Researcher: The target is an ArsR family transcriptional regulator from Thermoprotei: MIPREVLDYVEKHTRSPAVREQLLAVLRRIASGDCVTWADVRSTSLKQHFQALRRSGLLVAVIRSGRRACLELATQHS

The starting design, our first template, is an 88-residue minibinder: SATEKTLKFLKERSKDPFYKDLYIEALDFVKEIKKVAKKSKKQALIILQNHKEQVLDNINLVEKTPAGKEIKKLHLEFIKEAKEFILN

Backbone model:
Amino acid sequence: MIPREVLDYVEKHTRSPAVREQLLAVLRRIASGDCVTWADVRSTSLKQHFQALRRSGLLVAVIRSGRRACLELATQHS
Amino acid sequence: SATEKTLKFLKERSKDPFYKDLYIEALDFVKEIKKVAKKSKKQALIILQNHKEQVLDNINLVEKTPAGKEIKKLHLEFIKEAKEFILN
């Protein structure tokens, strides 16, 4: 489940439907528990959005099994 | 150079998925700033700042290990060298 604050960011800060759909697709993967890393986010525009979410405290990096630094939604981190 | 040292350090440890991801990200970063700096120093500096912060977040997850302490030092010099490249 993508938090409302993250959905609000997407609605406000993406102008291109293609970029918005790409960002939502990756956010849904993260919300489902998939391990997505900075190396997996190859698009410069997606990286900038994810960095903005990280600066806002909505996204965090956590080492999980498999020794990867997974990007997670802050409400899922425990 | 700081770039060569950083890439070598990461490549030597790339059997570890954590360091493999850092290595991939460093290679992509070097390619991207070389391309972008020719067109816009402003955009290259934005990419540099984002890379600096993204990698530090990951390095801080392992900062208490000897390898983590070493890559943290290397990263700071790597970013400094990349900034000098963009500005020159």

What is the site like?

Modeller: The target offers helical residues, including Trp38, Ala39, Lys47, Gln51, Arg54 and Arg55, beside strands bearing Ala61, Ile63, Arg67, Arg68 and Ala69. Positive charges surround small nonpolar patches. All structures and outcomes here are predictions, and real binding may differ.

Researcher: Binder Pro17 rests against target Arg67, and binder Val62 grazes target Ile63. Should I expect glutamine in place of Pro17 and aspartate in place of Val62 to affect binding?

Modeller: Yes, predicted binding is far worse, with no reliable pose. Losing a rigid proline or putting charge beside a nonpolar residue could each be responsible.

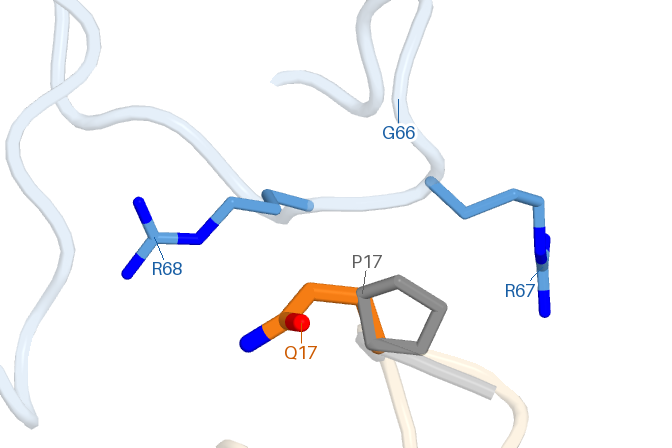
Glutamine in place of Pro17, overlaid on the template's pose near target Arg67, with the old side chain gray, the new orange and target residues blue. The close-ups each come from a single predicted structure, whose polar contacts are dashed; a bond that most other predictions lack is treated as absent in the text.

Researcher: Binder Glu32 hydrogen-bonds to target Thr44, while binder Glu53 hydrogen-bonds to target Gln51 and forms a salt bridge with Arg55. With glutamine in place of Glu32 and tyrosine in place of Glu53, how would the mutant fare?

Modeller: Likely far worse than the template. Its placement is uncertain, perhaps because two negative charges vanish opposite a positive surface.

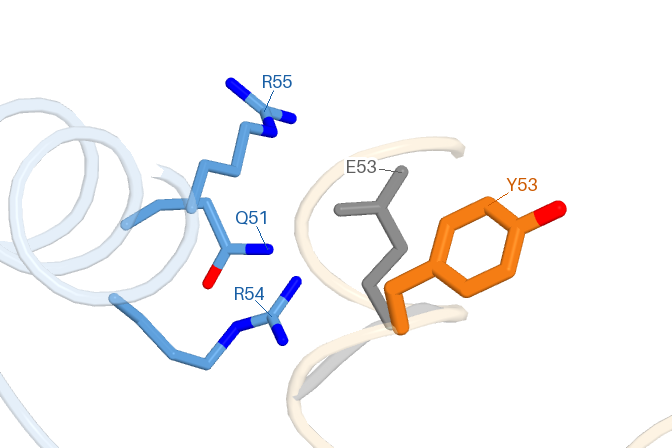
Tyrosine in place of Glu53, overlaid on the template's pose near target Gln51, Arg54 and Arg55.

Researcher: Binder Leu61 packs against target Ala61 and Ile63. Can a mutant with isoleucine in place of Leu61 out-bind the template?

Modeller: No, it is predicted to fall far short, without a dependable pose. The two are equally large, so shape probably matters: isoleucine branches nearer the backbone.

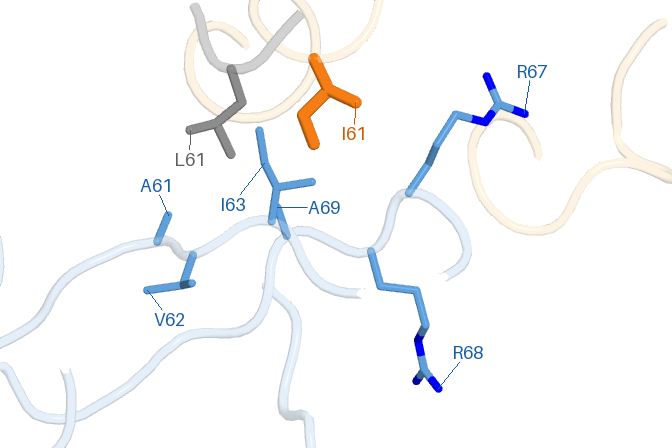
Isoleucine in place of Leu61, near target Ala61 and Ile63.

Researcher: Consider aspartate in place of Glu53, the partner of target Gln51 and Arg55, with valine in place of Leu61, on that same nonpolar patch. Does that raise, lower or preserve binding?

Modeller: It lowers predicted binding, and no clear pose emerges. Both side chains are shorter, so either may reach its partners poorly.

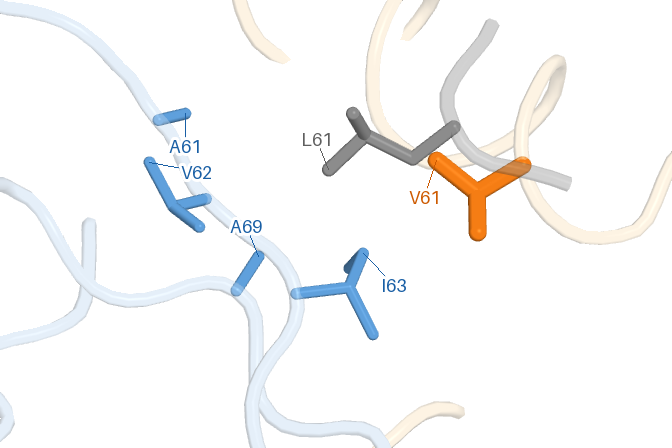
Valine in place of Leu61, near target Ala61 and Ile63.

Researcher: Binder Asp16, in a loop, forms a salt bridge with target Arg67; Ile71, in the fourth helix, makes no lasting contact. Should I expect asparagine in place of Asp16 and leucine in place of Ile71 to leave binding intact?

Modeller: No, expect it to worsen. Asn16 only brushes target Arg67, binder Pro17 and Phe18 stop packing against that arginine, and Leu71 stays clear. The charge may have held the arginine in position, though the changes aren't separated.

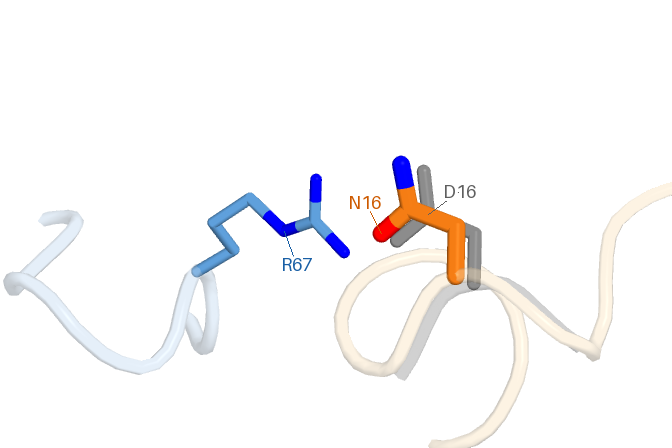
Asparagine in place of Asp16, near target Arg67.

Researcher: Binder Phe18 packs against target Ile63, Arg67 and Ala69, with a backbone hydrogen bond to Arg67; binder Val62 skims Ile63. How would arginine in place of Phe18 and phenylalanine in place of Val62 fare?

Modeller: Likely worse. Arg18 hardly meets target Gly66 and Arg67, and Phe62 has no stable contact. The binder shifts, gaining contacts with target Ala39 and Arg42 but losing the Asp16 salt bridge. Positive charge plausibly suits this corner poorly.

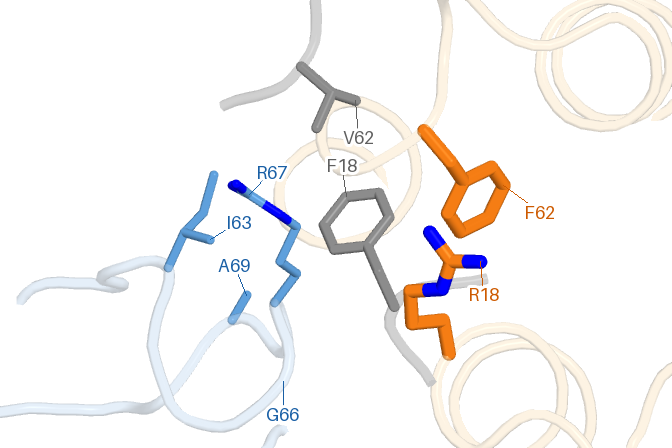
Arginine in place of Phe18 and phenylalanine in place of Val62, near target Ile63, Gly66, Arg67 and Ala69.

Researcher: Binder Glu25 forms a salt bridge with target Lys47; Leu87 is away from the interface. Can methionine in place of Glu25, with glutamate in place of Leu87, beat the template?

Modeller: Yes, by a large predicted margin, and this becomes the template. Met25 packs against target Trp38 and Ala39, while binder Asp28 takes over Lys47 and, with Ile24, packs against target Arg42. Binder Pro17 and Phe18 lose some strand contacts. Covering a nonpolar patch while keeping the lysine paired may explain the gain, though Glu87 could contribute without touching the target.

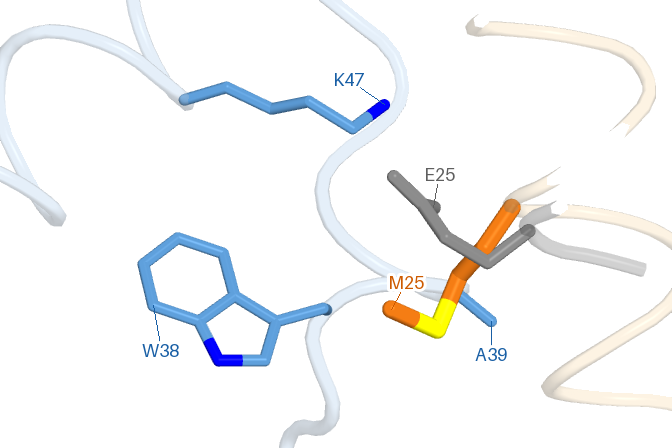
Methionine in place of Glu25, near target Trp38, Ala39 and Lys47.

Researcher: Consider isoleucine in place of Lys39, a second-helix binder residue with no lasting target contact. What happens to binding?

Modeller: It rises in the prediction, so the change is kept. Ile39 makes no lasting contact either, leaving the gain unexplained by the interface.

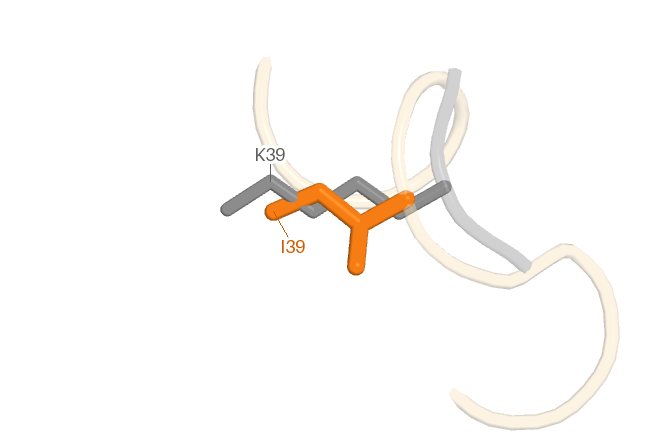
Isoleucine in place of Lys39, with no target residue close enough to draw.

Researcher: Binder Glu53 holds target Gln51 and Arg55; binder Gln54 packs against target Trp38 and hydrogen-bonds to Gln51. What should I expect from alanine in place of Glu53 and arginine in place of Gln54?

Modeller: Far weaker predicted binding, with no trustworthy pose. Removing an acid and adding a base probably both clash with the target's need for negative partners.

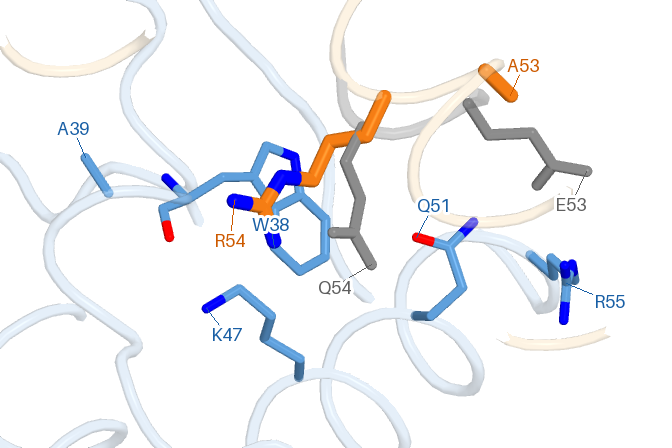
Alanine in place of Glu53 and arginine in place of Gln54, overlaid on the template's pose near target Trp38, Gln51 and Arg55.

Researcher: Binder Glu63 grazes target Arg67, and binder Ala67 has no steady contact. How would lysine in place of Glu63 and glutamate in place of Ala67 compare?

Modeller: Likely better, and both join the template. Lys63 stays off the target, while binder Glu67, in the fourth helix, forms a salt bridge with target Arg67. The negative charge seems better positioned there, though neither change appears alone.

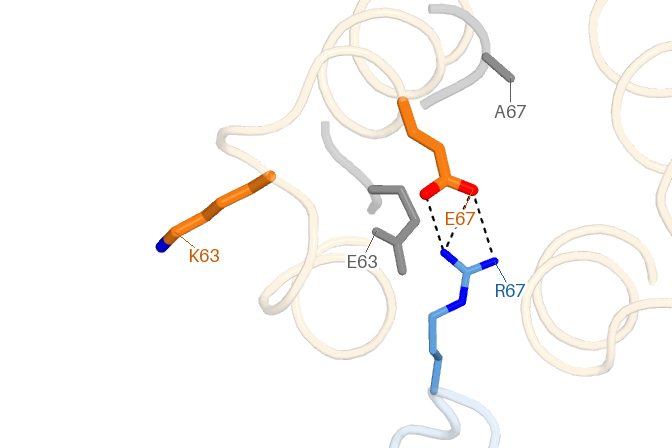
Lysine in place of Glu63 and glutamate in place of Ala67 near target Arg67, with the old binder overlaid on the new pose.

Researcher: Binder Asp21 packs against target Thr37 and Ala39 and pairs with Arg68; binder Leu61 touches target Ile63. Can phenylalanine in place of Asp21, with methionine in place of Leu61, bind better?

Modeller: No, the prediction falls far short and gives no reliable pose. A bulky ring may crowd the spot while abandoning the salt bridge, and methionine may fit less well than leucine.

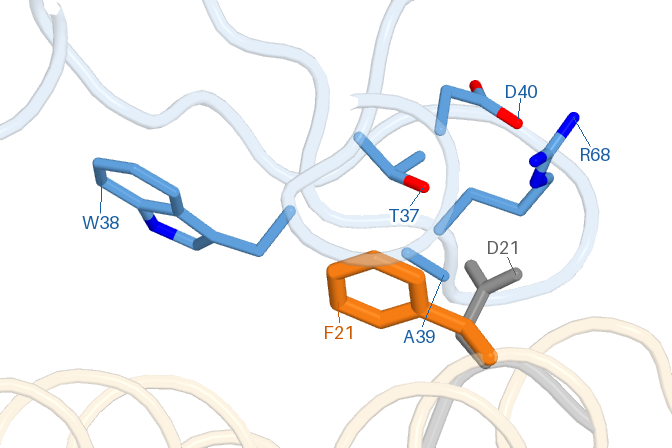
Phenylalanine in place of Asp21, overlaid on the template's pose near target Thr37, Ala39 and Arg68.

Researcher: Consider histidine in place of Asn58, which packs against target Ala69, and glutamine in place of Glu67, the partner of target Arg67. Which way does binding go?

Modeller: Sharply down, as modelled. Both new residues merely brush those partners, and binder Pro17 and Asp21 lose packing against target Arg68 and Thr37, respectively. Lost charge, poorer fit or both could explain it.

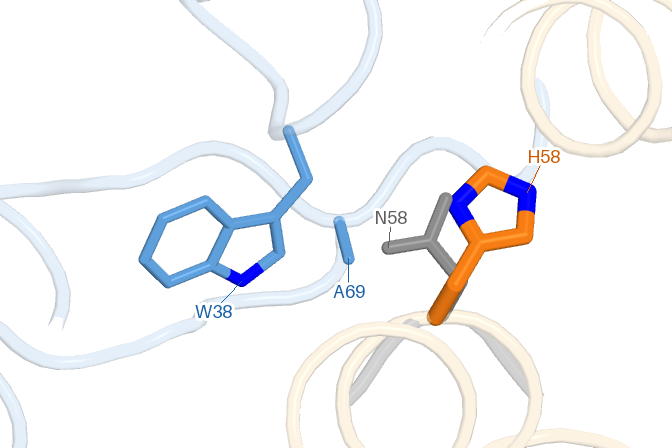
Histidine in place of Asn58, near target Trp38 and Ala69.

Researcher: Should I expect aspartate in place of Glu53, on its own, to alter binding through target Gln51 and Arg55?

Modeller: Yes, predicted binding worsens. Asp53 keeps both the hydrogen bond and the salt bridge, so the contacts don't explain it. The shorter side chain may strain to make them, or suit the helix less.

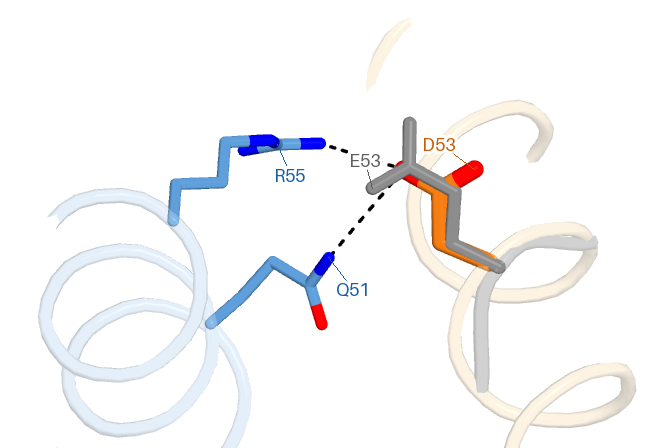
Aspartate in place of Glu53, near target Gln51 and Arg55.

Researcher: Binder Met25 covers target Trp38 and Ala39, and binder Asn58 meets target Ala69. How would asparagine in place of Met25 and aspartate in place of Asn58 fare?

Modeller: Likely far worse. Asn25 keeps the packing and adds hydrogen bonds to target Lys47 and the Ala39 backbone, but Asp58 hardly touches Ala69. Binder Lys63 approaches the like-charged target Arg67, and binder Pro17, Asp21 and Gln54 each lose a contact. Extra hydrogen bonds apparently cannot offset greater polarity against nonpolar surfaces.

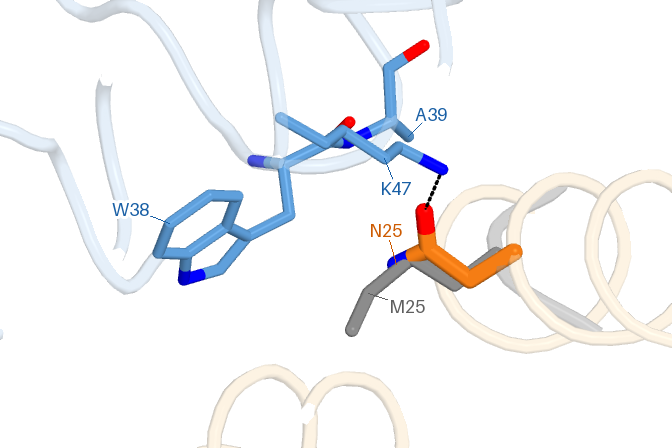
Asparagine in place of Met25, near target Trp38, Ala39 and Lys47.

Researcher: Binder Asp16 pairs with target Arg67; binder Glu32 packs against and hydrogen-bonds to target Thr44. Can glutamate in place of Asp16, with glutamine in place of Glu32, surpass the template?

Modeller: No, it is computed to bind far worse, with no dependable pose. Position 16 keeps its charge, so its added length or the neutralized position 32 may be responsible.

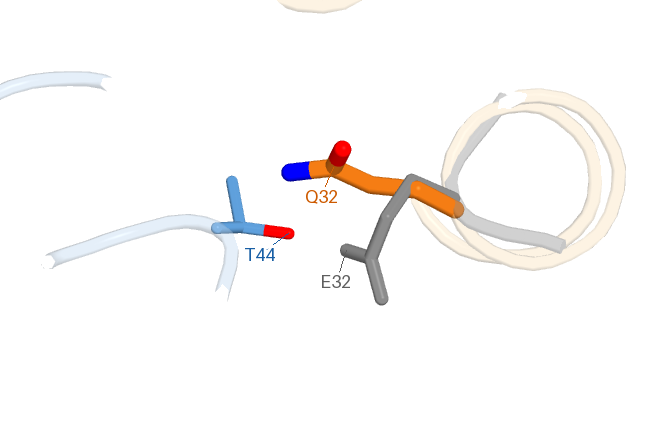
Glutamine in place of Glu32, overlaid on the template's pose near target Thr44.

Researcher: Consider serine in place of Asp16 and lysine in place of Glu32, at those same contacts with target Arg67 and Thr44. Is binding raised, lowered or preserved?

Modeller: Greatly lowered in the prediction, and the pose is unresolved. Removing one negative charge and reversing another probably weakens attraction to the target.

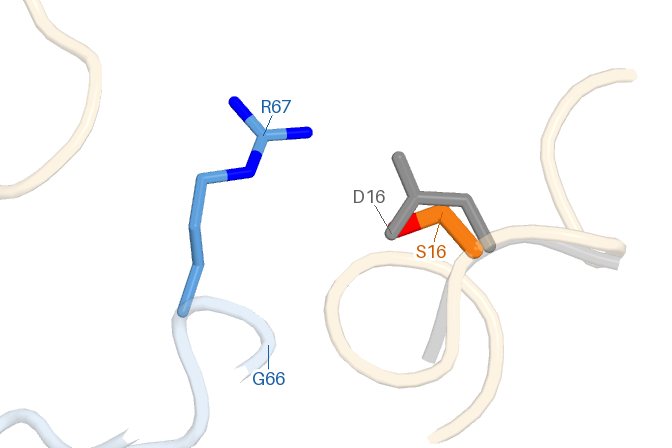
Serine in place of Asp16, overlaid on the template's pose near target Gly66 and Arg67.

Researcher: Which design is best overall?

Modeller: The one carrying Met25, Ile39, Lys63, Glu67 and Glu87: SATEKTLKFLKERSKDPFYKDLYIMALDFVKEIKKVAKISKKQALIILQNHKEQVLDNINLVKKTPEGKEIKKLHLEFIKEAKEFIEN

It is predicted to bind far better than the start, with a confidently modelled interface.

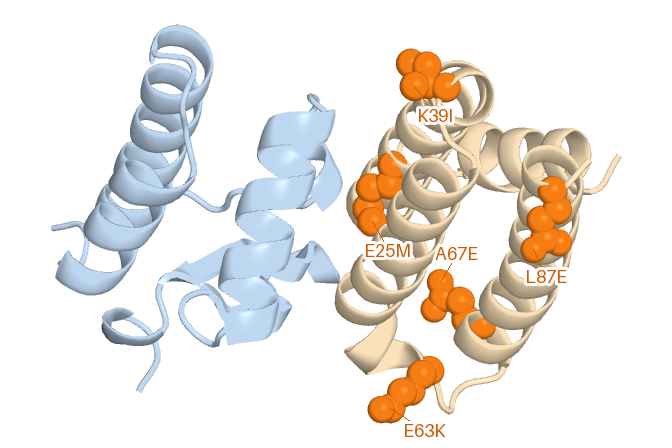
The final complex, target pale blue and binder pale orange, with changed side chains as orange spheres.

Researcher: What does this target want from a binder?

Modeller: The predictions favor acids facing its positive residues: binder Asp16 and Glu67 at target Arg67, Asp21 at Arg68, Asp28 at Arg42 and Lys47, Glu53 at Arg55, and Asp57 at Arg54. Binder Glu32 supplies a hydrogen bond to target Thr44. Between these, they favor close packing: binder Met25 and Gln54 on target Trp38, Phe18 on Arg67, Asn58 on Ala69, and Leu61 on Ile63.

They disfavor removing those acids, facing the arginines with positive charge, or making the nonpolar contacts more polar, although most of that evidence comes from paired changes. The single changes warn that similar chemistry is not enough: leucine is favored over isoleucine at binder position 61, and glutamate over aspartate at 53.